# Reading a Nanobody Interface, Mutant by Mutant

The starting design is a 118-residue nanobody (VHH) that the model cannot place with confidence on its target, a DUF538 domain-containing protein from Euphyllophyta. Binding was never measured here, and every structure and outcome is a computed prediction.

Target sequence: MAEREAEGAVVRKGQEGLKLAISLYEEFGLPLGLLPLEDVIEVGFVRSNGYMWILQEKKVVHKFKMIGKLVSYDTEITCYIENKRIKKLKGVKARELFIWTPCGEIFVDDPASGKTRFKAIGGLTVAFPAEAFALGQ

Starting design: QWQLVESGGGLVQAGGSLRLSCTASGFTFDDYIFGWYRQTAGNEREWVAFIIFDVATRYADSVKGRFTISRDNAKNTVYLQMNSLKPEDTAVYYCATVRGLNGNNLSWGQGTPVTVSS

Predicted starting complex, target first:
């Protein structure tokens, strides 16, 4: 809450919010397929520290077909973004069998590896092909 | 309500070009993401390209360098310029508006058939 009211916060509603989120991911080199947003209420960004929030109307569960993983996106998602990295991520969980494991960090490796990595709360990191998170997947 | 109408399909020889058009009816054309998909008989629709506001375009690997998606907001129209066409590009081409980036809430046009002869 306090971070959303920080001086210099940019806030956009509805489809302008989706446009802001896409523009930020493009600017920071993040795969656009990481944003399976449907009905965006609001997106905000604080450039000075990289804080970002996304409010959407309902929880989204998305299957990344290339890797066979279900990922849930809560009605509120918060994080800090920087070049090729999302830190302190909240509101995103990956499914393993019957357990939803919170994702705390996502980052894109150097171009040579071609990988996108997810770090669970608890420290485990799992790497997947970057193509798995390209738009249209 | 959105209405999407594709046009510009037809028969063309391999190596040739076609330009598809998709005209949208609606008040907020500028605020939507648009895409092109294609479908051959007995197969699922295959993604071809997205135009994401004025921010980005994206293409399937099979069409990169040959196809160009563009938009003319004054005419509420999205275009797909298809160059260096191959017989495997033969399909019915569909325009779609995309709500969010996961493709779950697409609205579709009727399709325009494209046949590329050898």
């Amino acid at each position: 809450m306090a971070e959303r009211e920080a001086e210099g916060a940019v806030v956009r509603k509805g489809q302008e919010g989706l446009k802001l989120a896409i523009s930020l991911y493009e600017e920071f080199g993040l795969p656009l397929g990481l944003l399976p947003l449907e009905d965006v209420i609001e997106v905000g960004f604080v450039r000075s520290n990289g804080y970002m929030w996304i409010l959407q109307e309902k929880k989204v569960v998305h299957k990344f077909k290339m890797i066979g993983k279900l990922v849930s996106y809560d009605t509120e998602i918060t994080c800090y973004i920087e070049n090729k990295r999302i830190k302190k991520l909240k509101g995103v969980k990956a499914r393993e069998l019957f357990i939803w494991t919170p994702c705390g960090e996502i980052f894109v490796d150097d171009p040579a590896s071609g990988k996108t990595r997810f770090k669970a709360i608890g420290g485990l990191t799992v790497a997947f092909p970057a193509e798995a998170f390209a738009l249209g997947q | 309500q959105w209405q999407l109408v594709e046009s510009g399909g037809g028969l063309v020889q391999a190596g040739g070009s076609l330009r598809l058009s998709c005209t949208a009816s609606g008040f907020t054309f500028d605020d939507y993401i648009f895409g092109w998909y294609r479908q051959t008989a007995g197969n699922e629709r295959e993604w071809v390209a997205f135009i994401i506001f004025d921010v980005a375009t994206r293409y399937a690997d099979s069409v990169k360098g040959r196809f160009t998606i563009s938009r003319d907001n004054a005419k509420n129209t999205v275009y797909l310029q298809m160059n260096s066409l191959k017989p495997e590009d033969t399909a019915v081409y569909y325009c779609a508006t995309v709500r969010g980036l996961n493709g779950n809430n697409l609205s579709w046009g009727q399709g325009t058939p494209v046949t590329v002869s050898s």

Residues are numbered sequentially along each chain, without an antibody scheme. All mutations are in the binder, and each mutant is compared with the parent sequence, meaning the best design so far.

## Arg99Tyr

Q: What happens when Arg99Tyr trades a positive charge in CDR3 for an aromatic ring?

A: The mutant is less likely to bind, by the model, so Arg99 stays. Neither version has a reliable pose, leaving no contacts to explain the result.

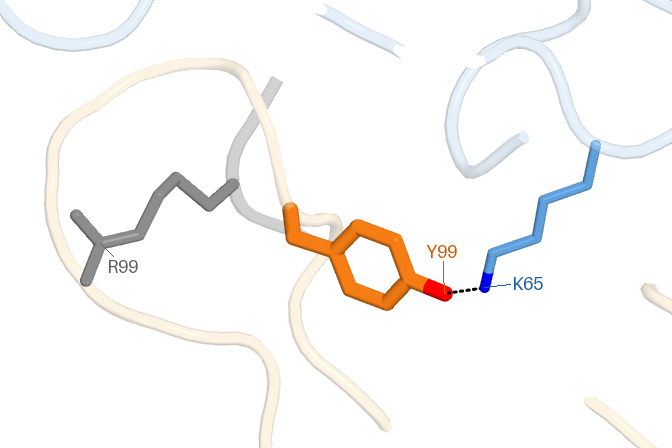
Arg99Tyr with target Lys65, the old binder laid onto the new pose (old side chain gray, new one orange, target residues blue). Each close-up shows one of several predicted models, with close polar atoms joined by dashes; the description keeps to bonds found in a majority of the models.

## Arg99Trp

Q: How does a larger ring fare, in Arg99Trp?

A: The model finds binding less likely, and again neither version sits convincingly. Both rings lose to arginine, hinting that its charge or flexibility matters. Arg99 remains.

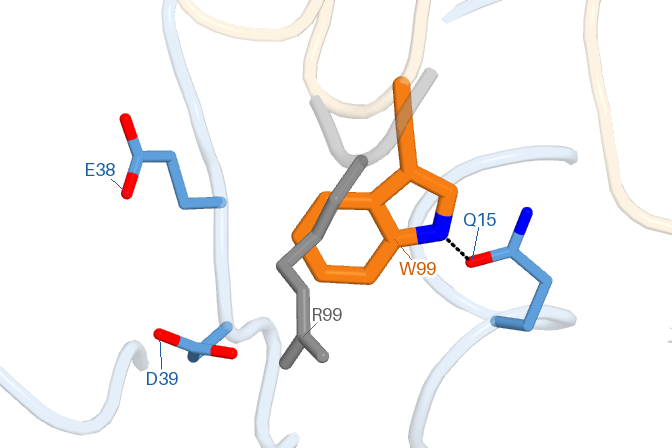
Arg99Trp with target Gln15, Glu38 and Asp39.

## Val55Ile

Q: What does one extra carbon in CDR2 do, in Val55Ile?

A: It makes binding more likely, by the model. A credible pose now appears, with Ile55 resting against Lys19 and Ile22 on a target helix. The longer side chain probably reaches their hydrocarbon surfaces better than valine does. This mutant becomes the parent sequence.

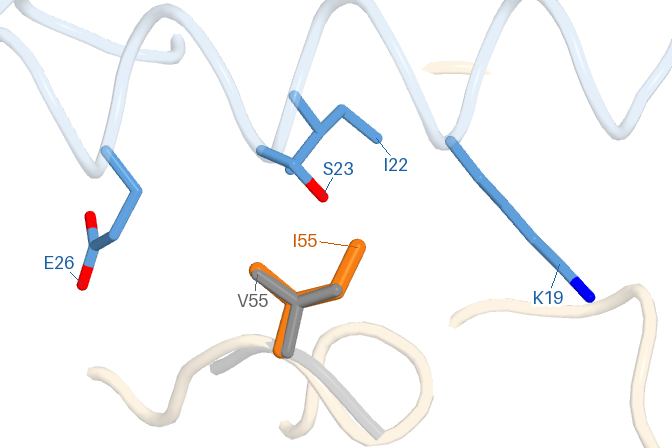
Val55Ile with target Lys19, Ile22, Ser23 and Glu26.

## Ile55Asn and Asn104Ile

Q: What if Ile55Asn and Asn104Ile exchange a nonpolar and a polar residue between CDR2 and CDR3?

A: Predicted binding becomes far less likely, and the pair is dropped. In the parent sequence, Ile55 lies against target Lys19 and Ile22, while Asn104 only grazes target His62 and Lys65. The mutant has no dependable pose, and this comparison cannot separate the mutations.

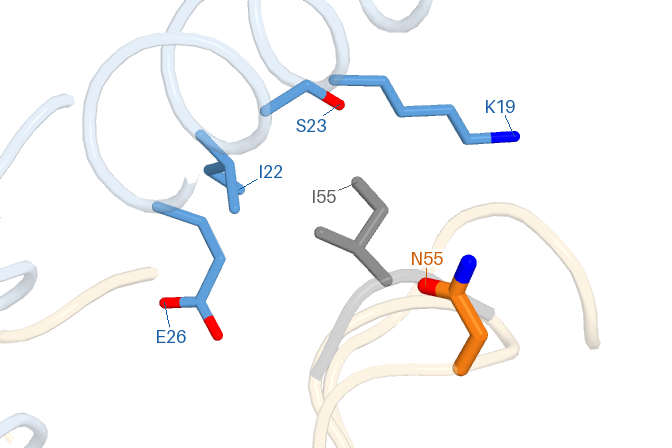
Ile55Asn laid onto the parent's pose, with target Lys19, Ile22, Ser23 and Glu26.

## Ile55Asn

Q: What does Ile55Asn do alone?

A: This mutant is far less likely to bind, by the model. Isoleucine's contact with target Lys19 and Ile22 gives way to an uncertain pose, with no need for a mutation at 104. Asparagine is similar in size, so its polar amide is the probable mismatch. Ile55 stays.

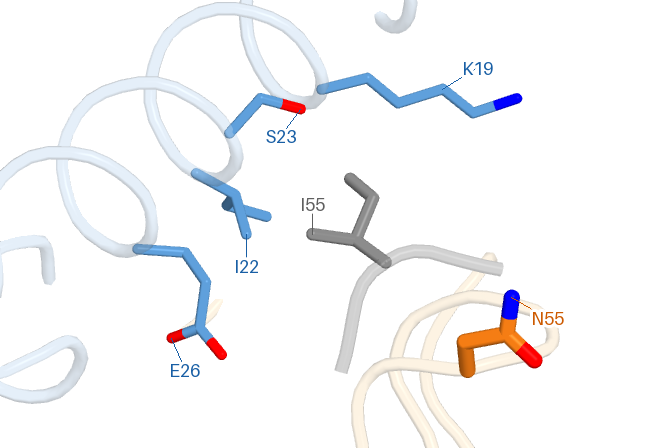
Ile55Asn alone, laid onto the parent's pose, with target Lys19, Ile22, Ser23 and Glu26.

## Asn102Gln

Q: Does lengthening a CDR3 amide, with Asn102Gln, matter?

A: The modelled likelihood of binding is essentially unchanged. Asn102 touches target Pro36 and Glu38 and hydrogen-bonds to Glu38 and His62. Gln102 keeps Pro36 and His62 as partners but bonds to the backbone of target Gly33. Nearby, binder Leu101 gains contact with target Leu32 and loses its backbone hydrogen bond to Leu37. The trades seem to cancel, and Asn102 stays.

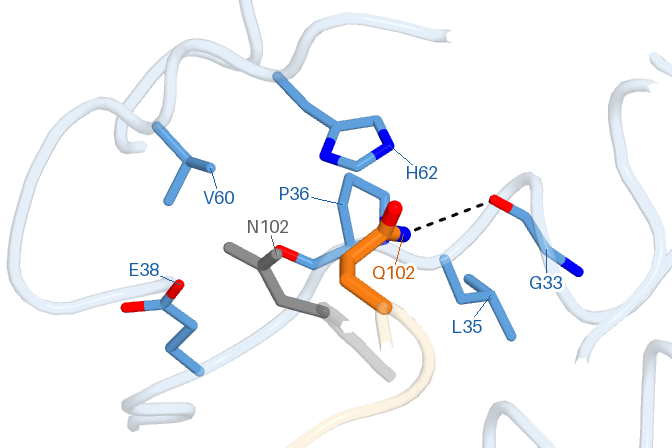
Asn102Gln with target Gly33, Leu35, Pro36, Glu38, Val60 and His62.

## Phe50Arg and Ile55Leu

Q: How does CDR2 respond to Phe50Arg with Ile55Leu?

A: The model rates binding far less likely, so neither is kept. Phe50 had rested on target loop residues Leu135 and Gly136, and Ile55 on the helix, but the mutant cannot be placed reliably. A charge facing nonpolar Leu135 is a plausible cause, though leucine's different branching at 55 may also contribute.

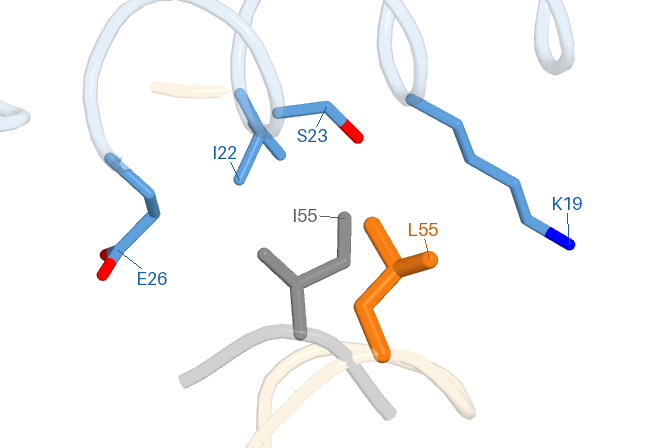
Ile55Leu with target Lys19, Ile22, Ser23 and Glu26.

## Asp31Ala and Phe53Asp

Q: What follows from Asp31Ala in CDR1 and Phe53Asp in CDR2?

A: Binding is far less likely, by the model, and the parent sequence stands. There, Asp31 touches target Gln15 and hydrogen-bonds to it through its own backbone, while Phe53 covers target Leu18, Lys19 and Ile22. The mutant's pose is uncertain. Replacing a ring with a carboxylate on that greasy patch looks costly, but neither mutation is tested alone.

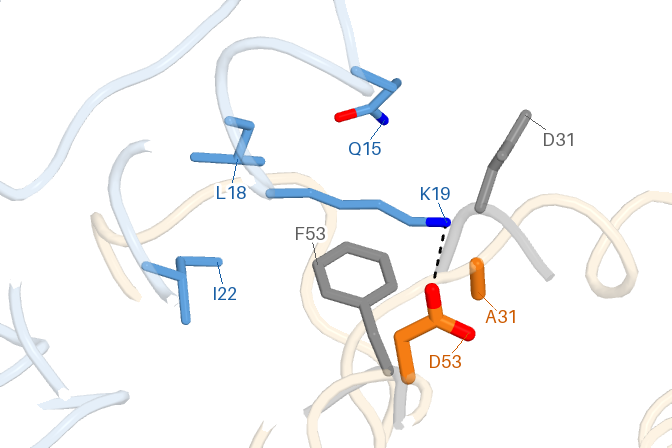
Phe53Asp and Asp31Ala with target Gln15, Leu18, Lys19 and Ile22.

## Ala56His

Q: What does added bulk do in CDR2, with Ala56His?

A: The mutant is predicted to be less likely to bind. Ala56 just brushes target Glu26, and with histidine no trustworthy pose emerges. Space may be tight, although the contacts do not establish that. Alanine is retained.

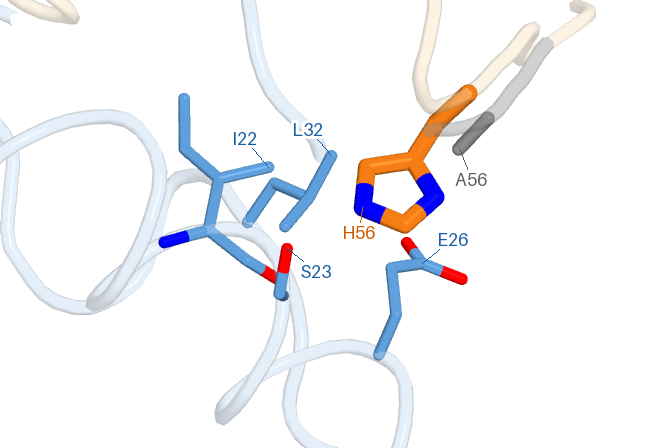
Ala56His with target Ile22, Ser23, Glu26 and Leu32.

## Arg58Val and Leu101Trp

Q: What about Arg58Val in CDR2 together with Leu101Trp in CDR3?

A: By the model, this pair is far less likely to bind, and it is set aside. Arg58 had formed a salt bridge with target Glu26. Leu101 had nestled against target Ile22, Pro36 and Leu135, its backbone bonded to that of Leu37. The pose now becomes doubtful. Valine cannot make the bridge and tryptophan may crowd the site, so either could be responsible.

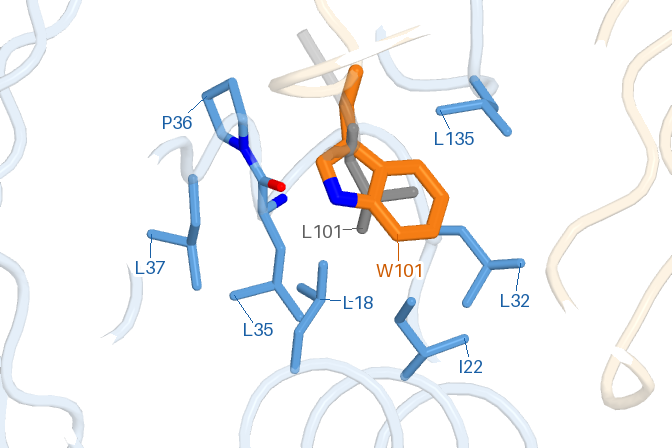
Leu101Trp with target Leu18, Ile22, Leu32, Leu35, Pro36, Leu37 and Leu135.

## Phe50Trp and Ile55Phe

Q: What happens when Phe50Trp and Ile55Phe enlarge two CDR2 side chains?

A: The mutant is more likely to bind, by the model. Phe50 had touched target Leu135 and Gly136, whereas Trp50 lies on Leu135 and hydrogen-bonds to its backbone, which a phenyl ring cannot do. Phe55 keeps isoleucine's partners, target Lys19 and Ile22, and binder Asn104 gains a hydrogen bond to target His62. Neither mutation can be credited alone, and both enter the parent sequence.

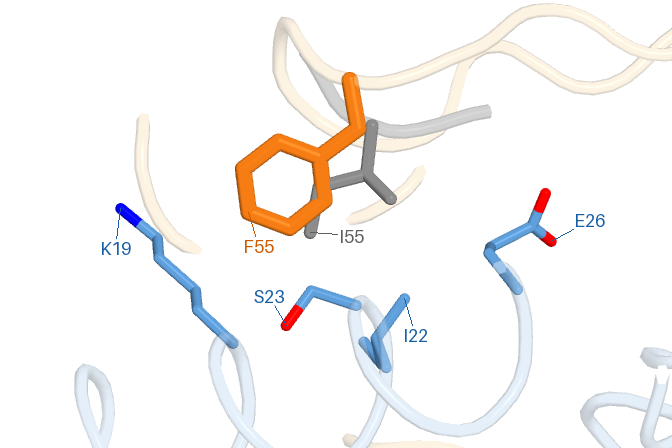
Ile55Phe with target Lys19, Ile22, Ser23 and Glu26.

## Phe55Ile and Gly103Leu

Q: Suppose Phe55Ile restores isoleucine while Gly103Leu adds a side chain to CDR3. What then?

A: The model judges binding more likely, and both mutations are carried forward. Position 55 still meets target Lys19 and Ile22. Gly103 had only skimmed target His62, Gly136 and Gln137, but Leu103 presses on Leu135.

Elsewhere, binder Trp47, Ile52 and Ala56 gain contact with target Gly136, Leu135 and Glu26, respectively. Binder Ile33 leaves target Leu135, binder Ile52 leaves target Leu32, and Trp50 loses its hydrogen bond. New nonpolar cover for Leu135 may explain the gain, though Gly103Leu is not isolated.

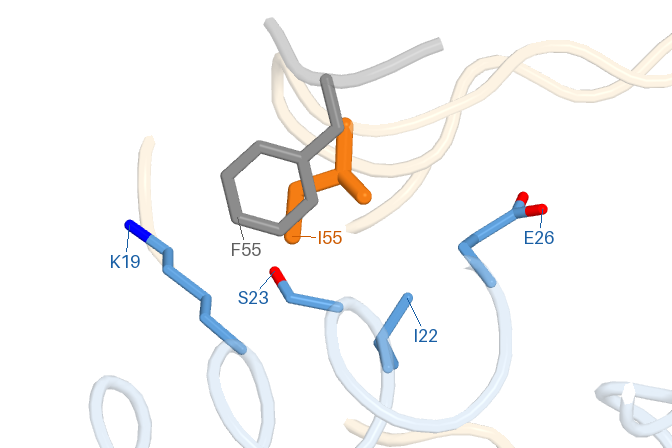
Phe55Ile with target Lys19, Ile22, Ser23 and Glu26.

## Ile55Tyr and Gly100Leu

Q: How do Ile55Tyr in CDR2 and Gly100Leu in CDR3 fare together?

A: They leave the design far less likely to bind, by the model, and neither is kept. The pose shifts, with Tyr55 grazing target Ser23 where isoleucine had covered Lys19 and Ile22. Gly100 had lightly touched target Gln15, Leu18, Leu37 and Glu38, while Leu100 leans on Gln15 and Lys19. Binder Val98 gains target Leu135, and binder Trp47 loses target Gly136. Added bulk at either mutated position may displace the nanobody.

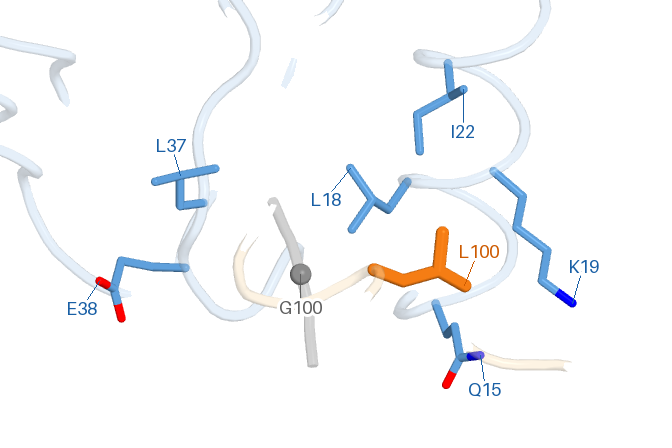
Gly100Leu with target Gln15, Leu18, Lys19, Ile22, Leu37 and Glu38.

## Asp31Ser and Asn105Lys

Q: What if Asp31Ser removes a charge from CDR1 and Asn105Lys adds one to CDR3?

A: Binding becomes less likely in the model, so the parent sequence holds. Ser31 hydrogen-bonds to target Gln15 but lacks aspartate's packing there, and binder Arg99 also loses contact with Gln15. Lys105 replaces asparagine's hydrogen bond to target Glu38 with a salt bridge, yet comes close to target Lys58. That repulsion, or the looser fit around Gln15, may outweigh the bridge.

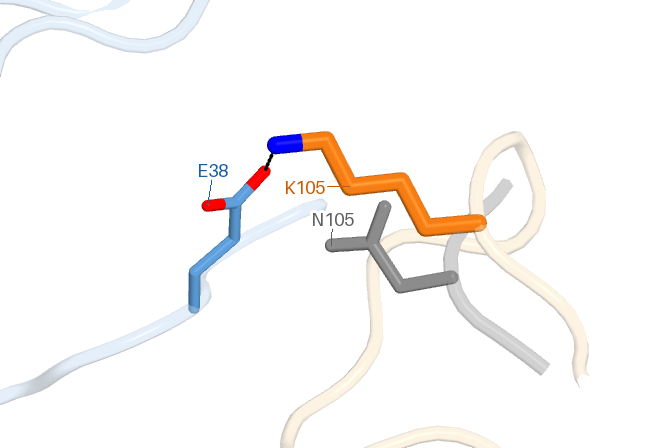
Asn105Lys with target Glu38.

## Ile55Tyr

Q: What does Ile55Tyr do by itself?

A: It makes predicted binding far less likely, and Ile55 stays. Tyrosine touches target Ile22 but gives up Lys19, while binder Ile52 and Ala56 lose target Ile22 and Glu26, respectively. Phenylalanine was accommodated in an earlier parent sequence, so the hydroxyl's polarity or extra length may be the trouble, although the surrounding sequence differs too.

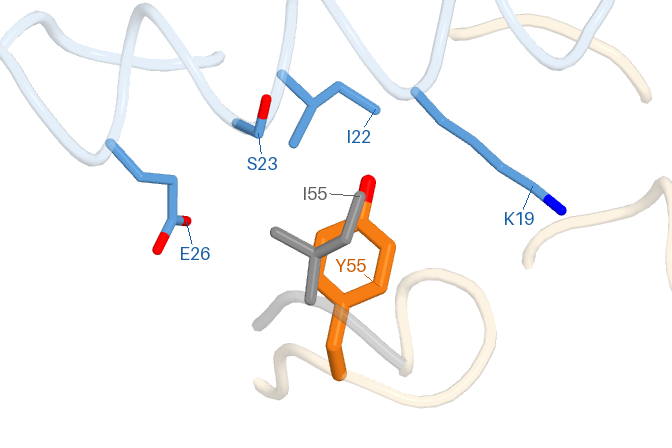
Ile55Tyr with target Lys19, Ile22, Ser23 and Glu26.

## Arg58Lys and Asn102Asp

Q: What comes of swapping in close chemical relatives, with Arg58Lys and Asn102Asp?

A: The mutant is less likely to bind, by the model, and is not adopted. Lys58 preserves the salt bridge to target Glu26. Asn102 had touched target Pro36 and Glu38, with hydrogen bonds to Glu38 and the Leu37 backbone. Asp102 instead puts a negative charge beside Glu38. Repulsion is the likelier explanation, though a cost from lysine cannot be excluded.

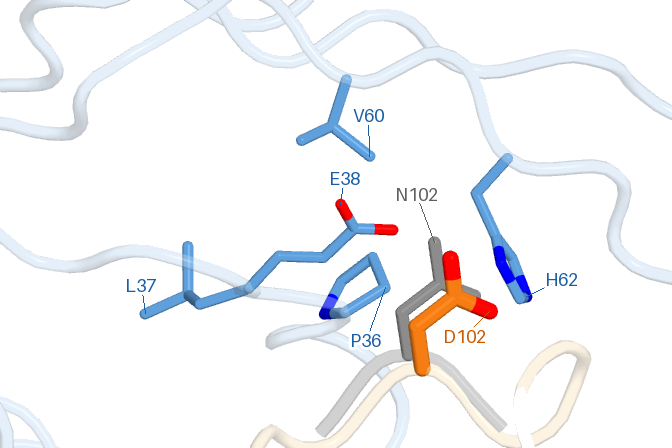
Asn102Asp with target Pro36, Leu37, Glu38, Val60 and His62.

## What the target wants from a binder

The best of the series differs from the start by Phe50Trp, Val55Ile and Gly103Leu. By the model it is far more likely to bind than the start, and its predicted interface is moderately confident.

Final design: QWQLVESGGGLVQAGGSLRLSCTASGFTFDDYIFGWYRQTAGNEREWVAWIIFDIATRYADSVKGRFTISRDNAKNTVYLQMNSLKPEDTAVYYCATVRGLNLNNLSWGQGTPVTVSS

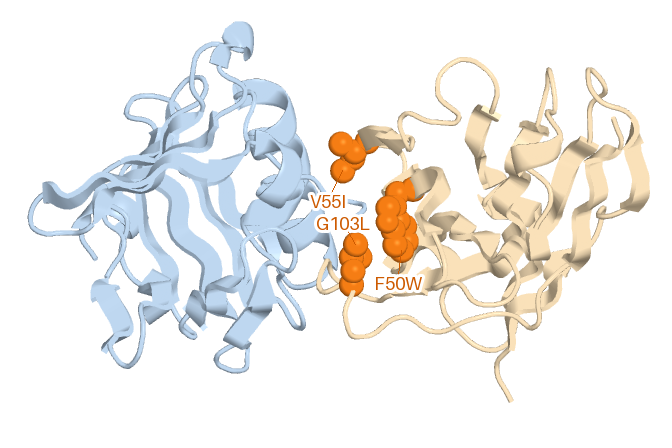
The final complex, with the target pale blue, the binder pale orange and side chains that differ from the start as orange spheres.

The predictions favor nonpolar cover for two target patches. Binder Ile52, Phe53, Ile55 and Leu101 share the helical surface formed by target Leu18, Lys19 and Ile22. The clearest evidence is at binder position 55, where isoleucine outranks valine, asparagine and tyrosine in single mutations. Binder Trp47, Trp50, Ile52 and Leu103 cover the second patch, target Leu135 and Gly136.

Around these patches, the model prefers polar partners for the target's acidic residues. Binder Arg58 and Arg99 form salt bridges with target Glu26 and Asp39, respectively, and the neutral amides of binder Asn102 and Asn105 hydrogen-bond to target Glu38. The binder's backbone contributes too, linking Leu101 and Asn102 to target Leu37, and Asp31 to target Gln15.

The predictions argue against polar side chains at binder position 55, histidine at 56 and aromatic rings at 99. Paired mutations suggest, less firmly, avoiding charges at 50 and 53, extra bulk at 100 and 101, loss of the positive charge at 58, an acid at 102 and lysine at 105. Overall, they favor snug hydrophobic side chains over both patches, with charges placed where they meet an opposite charge and have no like charge nearby.